# Redesigning a nanobody against penicillin-binding protein 2B

The starting design is a 118-residue nanobody that sits against a helix of penicillin-binding protein 2B from *Lactobacillus helveticus*, using its three CDR loops and part of its framework.

Target sequence: MTVAQASAKAKKIGLNLVKIGEKDKITAQGIKSGEKLESGDKIFVYTSGKINCPDMKGWSFNDLHQFSDVSGVKLSIKGTETVASQSVAKGTELKSGEKIKVNLKE

Starting design: QVQLQESGGGLVQAGGSLRLSCAGSGRGSDFYVMAWFRQAPGKEREFVSSIYKGSDQTVYRDSVKGRFTIARDNAANAVYLQMNSLKPEDTAVYYCAADGRNRNARYWGQGTQVTVSS

Co-folded model of the target and the binder:
């Protein structure tokens, strides 16, 4: 399944697809098959290739976990609510084993 | 409505171990993330560990990594925190938290006291 195909399906049921990787074919997703989904939920998908650091502002713990799971990027979390800042600027190419510090709102 | 109840806290000597439990109940208790936070007197509540329902992927505060282990039991709708090699600086009230389906719907337990004596 390509990102375009998945995005169209997600939009029909009110889901927000987030692409991780530079290719078109999806090789991993952050939510298991069979999990109940609700409108407004983010679904992270991985397409292989280089991973550029996304804009994480406003991400929840759910979003952070999905991202880390599909990408293999490790996180250090401080705070309790949603992401306010991140140690790696958006658009920066992420290296294997790189750790991103995220500061969440209190 | 969702309820979270912690248990397993207590007084322990430095180097010792405790196992905290948190059971979730009520309508809507099918959470994506369950987590532990802690708060020492006069300090802000801080993240300790979290576990993702989808893959059992875990995240730890750096200062507890290797000493604490989070695990979940979906059948019991529960999360556990195994705390080994405890230090006096781990003394705090430990709170269970769970994120509901909408990203800002967070639920908290009442807390359980952990006291580590030197």
């Amino acid at each position: 399944m390509t990102v375009a195909q998945a995005s169209a399906k997600a939009k029909k049921i009110g889901l927000n697809l987030v692409k991780i990787g530079e290719k078109d074919k999806i090789t991993a997703q952050g939510i298991k098959s069979g999990e109940k989904l609700e409108s407004g939920d983010k679904i992270f998908v991985y397409t292989s290739g280089k991973i550029n650091c996304p804009d994480m502002k406003g991400w929840s713990f759910n979003d952070l976990h999905q991202f880390s799971d599909v990408s293999g990027v490790k996180l250090s979390i401080k705070g309790t609510e949603t992401v306010a800042s991140q140690s790696v600027a958006k658009g920066t190419e992420l290296k294997s084993g790189e750790k991103i510090k995220v500061n969440l709102k209190e | 409505q969702v309820q979270l109840q912690e248990s397993g806290g207590g007084l322990v000597q430095a180097g010792g171990s405790l196992r905290l439990s948190c059971a979730g109940s009520g309508r809507g208790s099918d959470f994506y993330v369950m987590a532990w936070f802690r708060q020492a007197p006069g300090k802000e509540r801080e993240f300790v560990s979290s576990i993702y329902k989808g893959s059992d992927q875990t995240v730890y505060r750096d200062s507890v990594k290797g000493r604490f282990t989070i695990a979940r039991d979906n059948a019991a709708n529960a999360v556990y925190l195994q705390m080994n090699s405890l230090k006096p600086e781990d003394t705090a009230v430990y709170y269970c938290a769970a994120d509901g389906r909408n990203r800002n719907a967070r639920y908290w337990g009442q807390g359980t006291q952990v006291t580590v004596s030197s």

Numbering runs sequentially along each chain, without an antibody scheme. All structures and binding effects here are computed rather than measured, and may be mistaken.

On the helix, target Phe61 is surrounded by binder Val33, Phe37, Phe47, Ser50 and Arg106. Target His65 meets CDR2, hydrogen bonding with binder Ser50 and Gln57 and resting against Tyr52 and Val59. Binder Ser55 hydrogen bonds to target Asp69, and framework Asp62 forms a salt bridge with target Lys99.

## Y32K, Y52P and N102F

The variant combining Y32K, Y52P and N102F ranks far worse than the start, which remains the running best. Binder Tyr52 originally lies against target His65 and Gln66 and hydrogen bonds to the Gly30 backbone, while the other replaced residues make little contact. Losing that ring is a plausible cause, but the variant cannot be placed reliably.

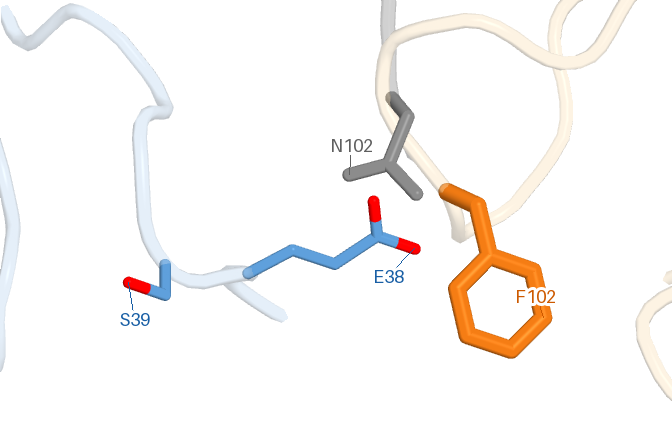
N102F near target Glu38 and Ser39, with the old side chain gray, the new one orange and target residues blue. The close-ups each come from a single predicted structure, whose polar contacts are dashed; the text goes by what most predictions agree on, which may be fewer bonds.

## Q57N

Q57N comes out ahead in the prediction and becomes the running best. The shorter CDR2 amide keeps its hydrogen bonds to target His65 and Ser68 and adds contact with Asp69, suggesting a snugger fit along the helix.

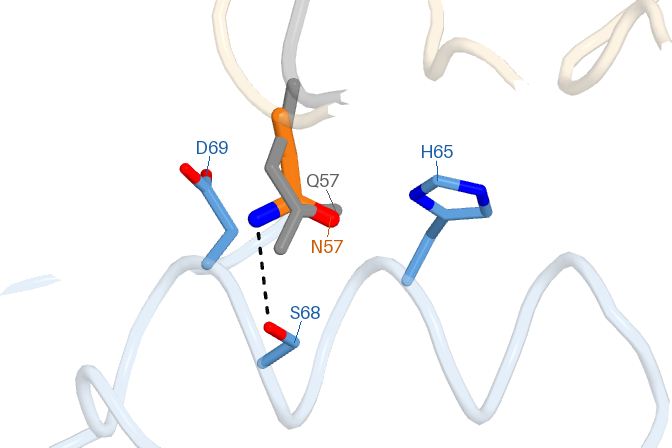
Q57N beside target His65, Ser68 and Asp69.

## Y32R, G54P and D99F

With Y32R, G54P and D99F, predicted affinity rises, and all three are carried forward. In CDR1, Arg32 trades tyrosine's contacts with target Lys36 and Asn62 for packing against Ile31 and a salt bridge to Glu35. In CDR3, Phe99 lies against target Phe61 and hydrogen bonds through its backbone to Asn62, both only grazed by the aspartate. Binder Pro54 has no consistent partner. Charge pairing and aromatic packing could both help, but their contributions are not separated.

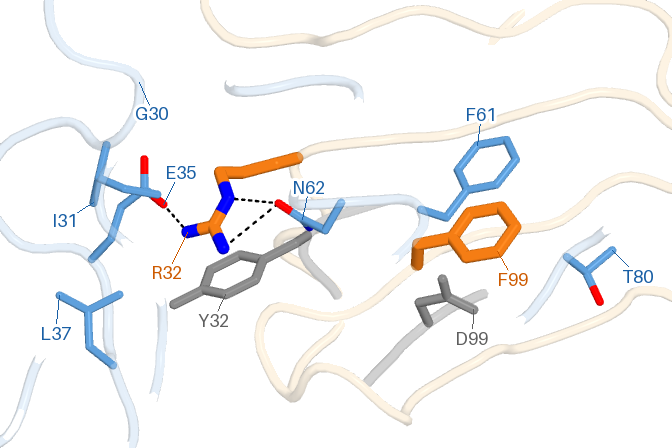
Y32R and D99F with target Ile31, Glu35, Phe61 and Asn62.

## Y52H, R103S and R106K

Together, Y52H, R103S and R106K rank far worse than the running best. They alter binder Tyr52 on the helix, Arg106 against target Thr80 and Glu81, and the scarcely engaged binder Arg103. No dependable binding geometry emerges to show which matters.

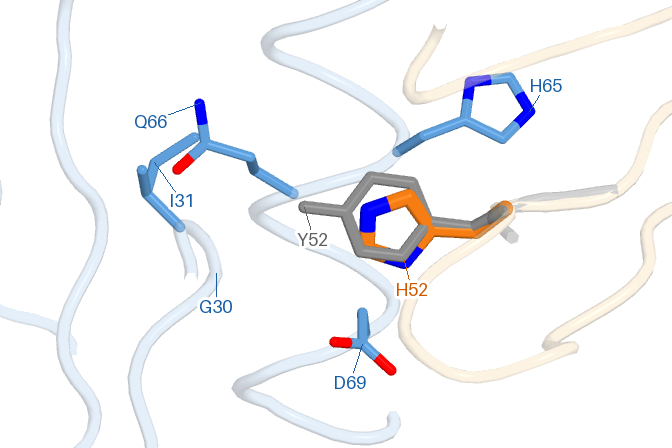
Y52H, laid onto the earlier design's pose, near target Gly30, His65 and Gln66.

## Y52H

Y52H alone comes out far behind. Histidine retains contact with target His65 but loses Gln66, Asp69 and the hydrogen bond to the Gly30 backbone. Binder Phe99 and Gly100 also lose their backbone bonds to target Asn62. The smaller, more polar ring apparently fills this site poorly.

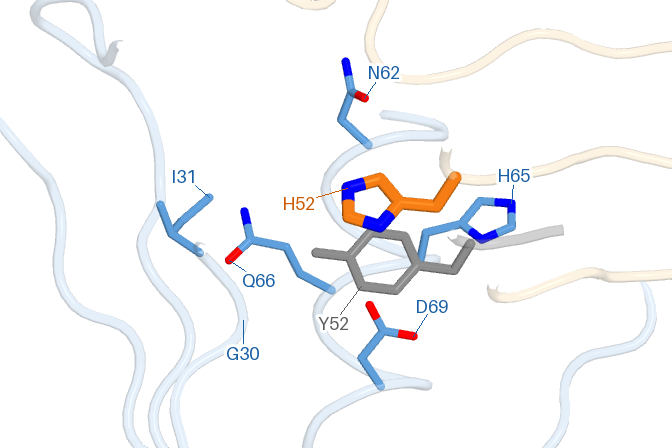
Y52H among target Gly30, His65, Gln66 and Asp69.

## R32E, N57D and R103Y

R32E, N57D and R103Y make predicted affinity fall sharply, leaving no trustworthy model of the complex. Binder Arg32 loses the positive charge that pairs with target Glu35, and binder Asn57 becomes acidic near target Ser68 and Asp69. Repulsion is a reasonable inference, though the tyrosine may contribute.

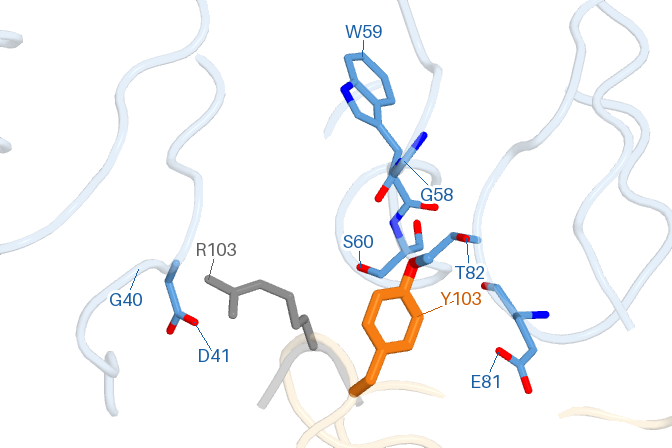
R103Y near target Asp41, Trp59, Ser60 and Glu81.

## D30S

D30S leaves the ranking essentially unchanged and is not kept. Neither side chain at this CDR1 position engages the target consistently.

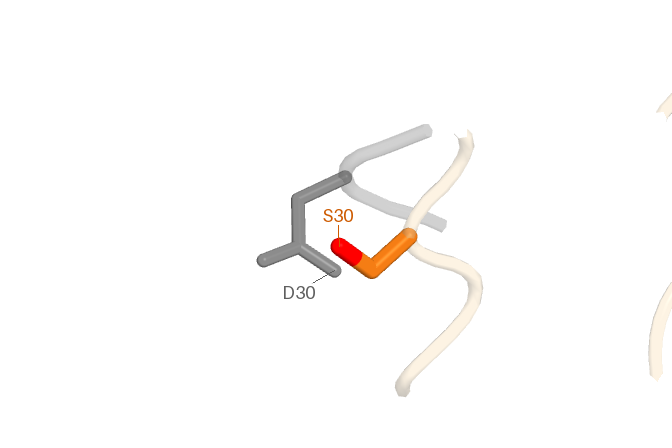
D30S, with no target residue close enough to draw.

## S50E, S55N and F99L

The combination of S50E, S55N and F99L ranks far worse, and its placement is uncertain. In the running best, binder Ser50 fits against target Phe61 and His65, Ser55 bonds to target Asp69, and Phe99 also meets target Phe61. A long, charged glutamate may be hard to accommodate at position 50, but it is not tested alone.

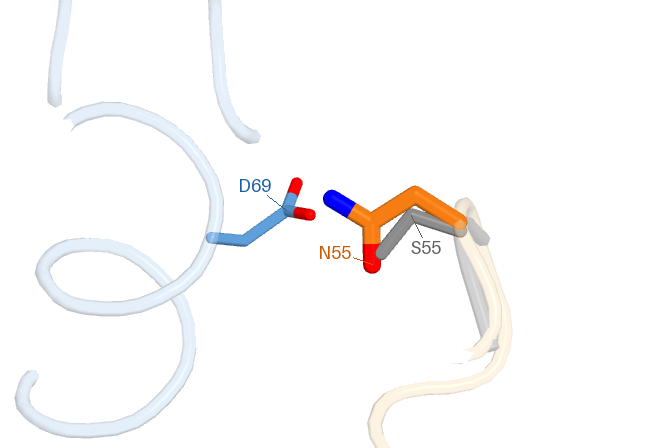
S55N, laid onto the earlier design's pose, beside target Asp69.

## R32Y, S55K and R106N

With R32Y, S55K and R106N, the variant comes out far behind. Binder Lys55 turns a hydrogen bond with target Asp69 into a salt bridge, but Tyr32 gives up the bridge to target Glu35. Binder Asn106 only brushes target Thr80 and loses Glu81. These losses may outweigh the new charge pair, if it helps at all.

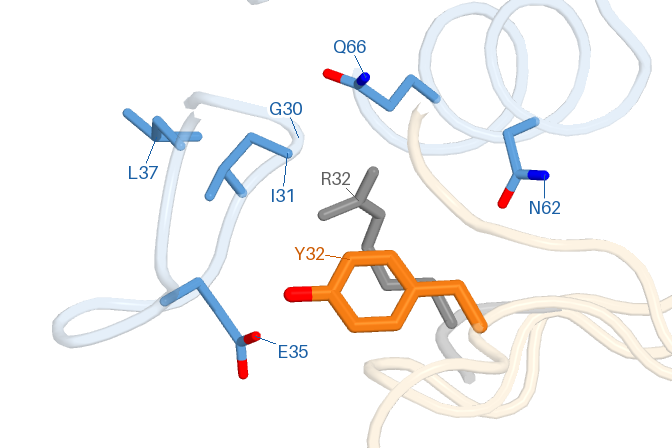
R32Y near target Ile31, Glu35 and Asn62.

## Y52H, G100D and R106K

Introducing Y52H, G100D and R106K lowers predicted affinity steeply and yields no reliable pose. The histidine could be enough, given its effect alone. Changing binder Gly100, whose backbone bonds to target Asn62, and Arg106, which bonds to target Thr80, has an unknown cost.

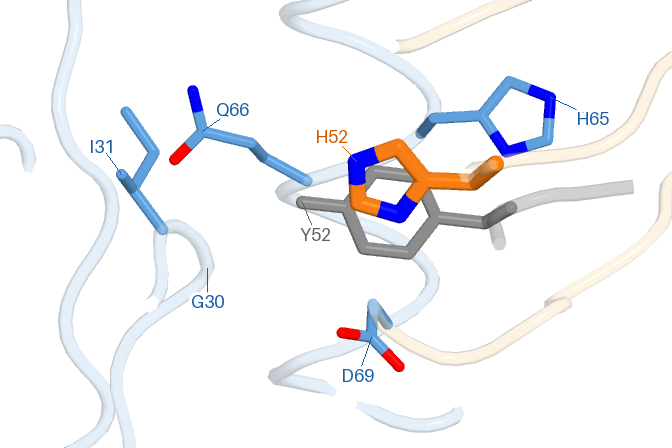
Y52H with target Gly30, His65, Gln66 and Asp69.

## N102S

N102S ranks about level with the running best and is not adopted. In CDR3, Asn102 only skims target Glu38, so serine has little contact to lose.

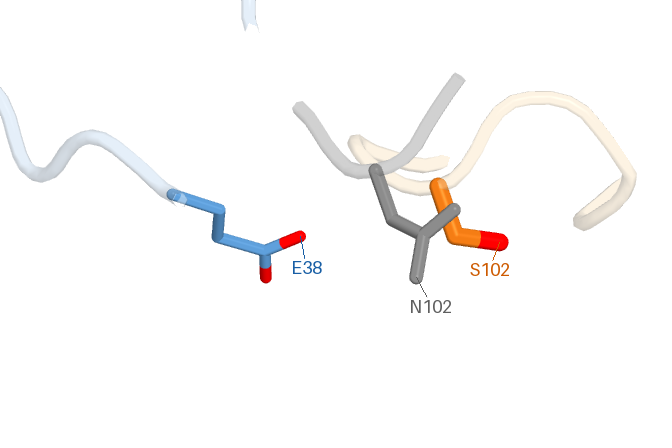
N102S near target Glu38.

## Y52F, F99Y and R103S

The variant with Y52F, F99Y and R103S ranks better and becomes the running best. Lacking a hydroxyl, binder Phe52 loses the bond to target Gly30 and packs among Ile31, Asn62, His65 and Gln66. Binder Tyr99 gains a hydroxyl, staying against target Phe61 while hydrogen bonding to the Thr80 backbone. Binder Ser103 gives up a marginal contact with target Ser60, and the Arg32 salt bridge moves from target Glu35 to Asp41. The bond from Tyr99 is an attractive explanation, but the gain belongs to the set.

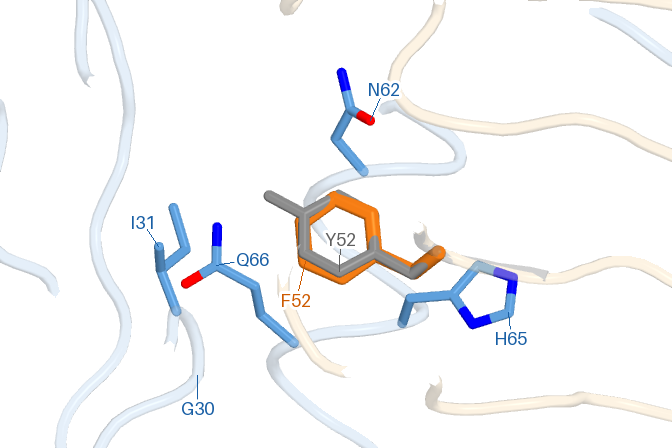
Y52F, with the old binder laid onto the new pose, among target Ile31, Asn62, His65 and Gln66.

## N102S alongside Ser103

In this background, N102S makes no appreciable difference to the prediction and is left out. Faint contacts with target Gly40 and Asp41 disappear, as do some elsewhere with Ile31 and Thr80, yet the ranking does not reflect these losses.

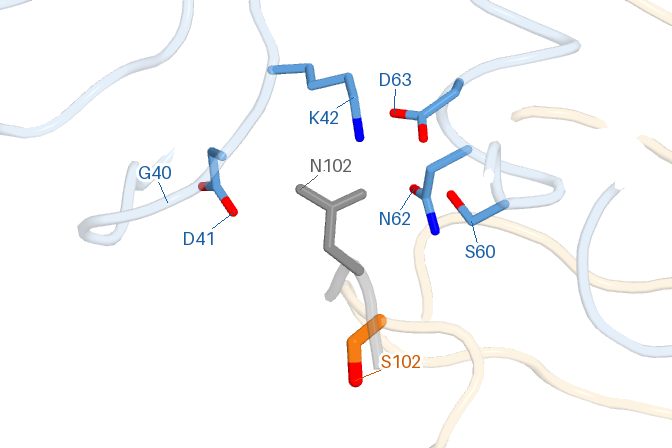
N102S near target Gly40, Asp41 and Ser60.

## R32I

With R32I, predicted affinity falls. Isoleucine rests against target Asn62 but cannot reproduce arginine's salt bridge to Asp41 or hydrogen bond to the Lys36 backbone. Binder Val33 and Gly100 also lose contact with target Asn62. This single replacement suggests that the acidic target loop favors a long, positive side chain.

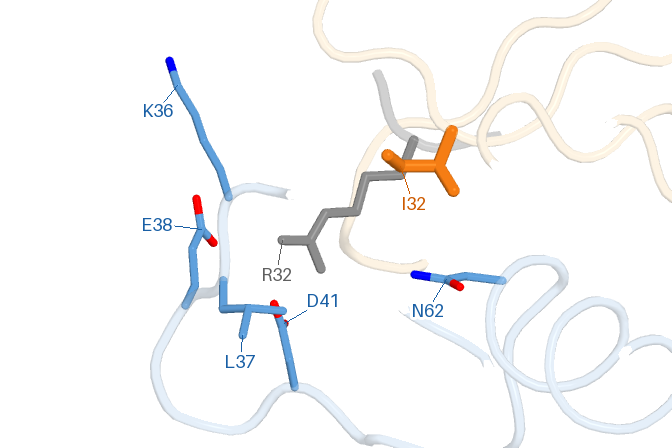
R32I beside target Lys36, Asp41 and Asn62.

## F52Y, Y99H and N102S

F52Y, Y99H and N102S together come out about even, so the running best stands. Binder Tyr52 recovers its bond to target Gly30 but loses Ile31 and Asn62, while binder His99 keeps target Phe61 and loses Thr80. Gains elsewhere, including a bridge from binder Arg32 to target Glu35, may compensate.

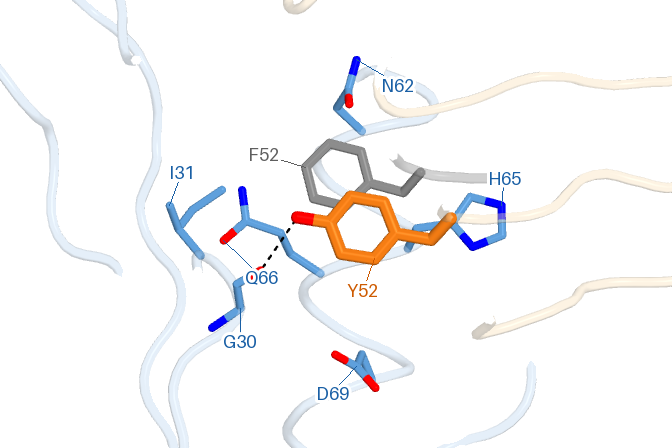
F52Y near target Gly30, Ile31, His65 and Gln66.

## F52Y, D56W and N102S

After F52Y, D56W and N102S, predicted affinity holds roughly steady, and none is retained. Binder Tyr52 again exchanges some packing for the bond to target Gly30, and binder Ser102 stays peripheral. In CDR2, Trp56 forfeits aspartate's salt bridge to target Lys32 without finding a new partner, suggesting that this bridge is dispensable.

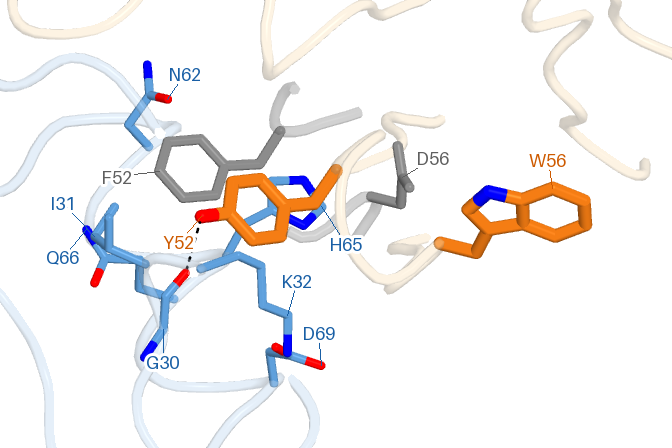
F52Y and D56W with target Gly30, Lys32, His65 and Gln66.

## S50G, V59T and G100S

S50G, V59T and G100S put the variant far behind, with no credible placement on the target. Glycine removes the binder hydroxyl that bonds to target His65, threonine adds polarity where valine meets target His65 and Ile77, and serine may constrain the backbone that bonds to target Asn62. Any of these could contribute.

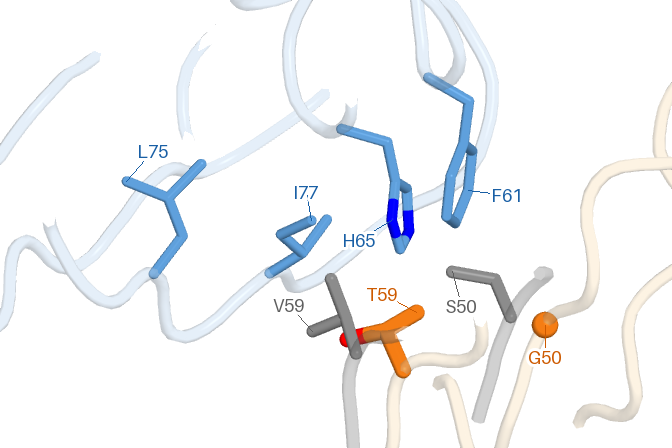
V59T and S50G near target Phe61, His65, Leu75 and Ile77.

## V59S

On its own, V59S ranks far worse. Serine gains a hydrogen bond to the backbone of target Leu75 but loses valine's packing against His65 and Ile77. Covering this partly hydrophobic patch appears to be worth much more than the polar contact.

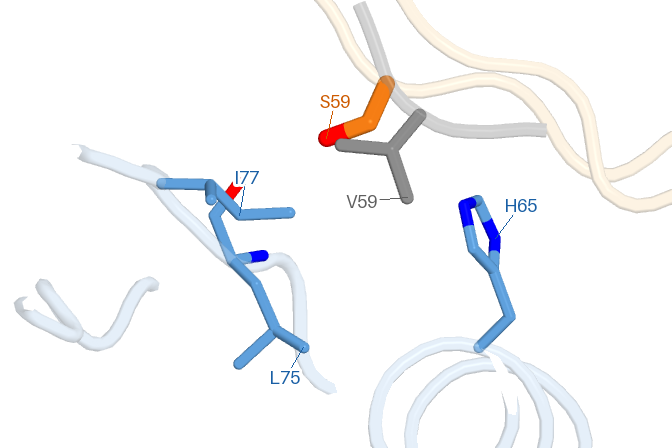
V59S beside target His65, Leu75 and Ile77.

## N104Y

N104Y ranks about the same as the running best and is not carried forward. The CDR3 tyrosine reaches target Glu81, whereas asparagine has no regular partner, but the added contact brings no evident benefit.

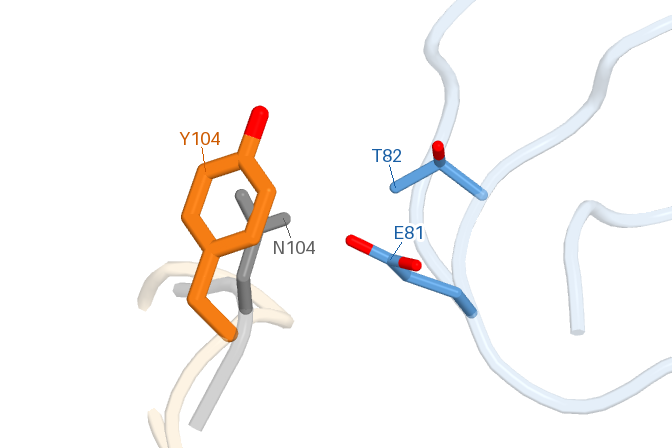
N104Y near target Glu81 and Thr82.

## Y32R, Y52F, G54P, Q57N, D99Y and R103S combined

The overall best design carries these six replacements. It ranks far better than the start, and its interface is predicted with moderate confidence.

Final design: QVQLQESGGGLVQAGGSLRLSCAGSGRGSDFRVMAWFRQAPGKEREFVSSIFKPSDNTVYRDSVKGRFTIARDNAANAVYLQMNSLKPEDTAVYYCAAYGRNSNARYWGQGTQVTVSS

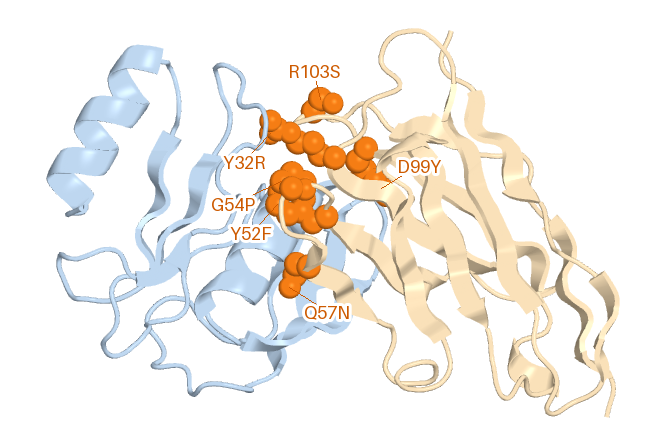
The final complex, with the target pale blue, the binder pale orange and side chains that differ from the start as orange spheres.

## What this target wants from a binder

The predictions favor close packing around target Phe61, His65 and Ile77. The clearest evidence supports phenylalanine or tyrosine at binder position 52 and a hydrophobic valine at 59. An aromatic residue at 99 appears to suit target Phe61, with tyrosine also reaching Thr80. Binder Val33, Phe37 and Phe47, never varied, complete this surface along with the small Ser50.

Around that core, the predictions favor arginine at binder position 32, facing target Glu35 or Asp41, and asparagine over glutamine at 57. Binder Ser50, Ser55, Gly100 and Arg106 seem prudent to keep, although they change only in combinations. Positions 30, 56, 102 and 104 tolerate the replacements tried.

The models argue against histidine at binder position 52, serine at 59 and isoleucine at 32, and less certainly against proline at 52 or acidic residues at 32, 50 and 57. They give no support to sacrificing packing at the helix for an extra polar contact.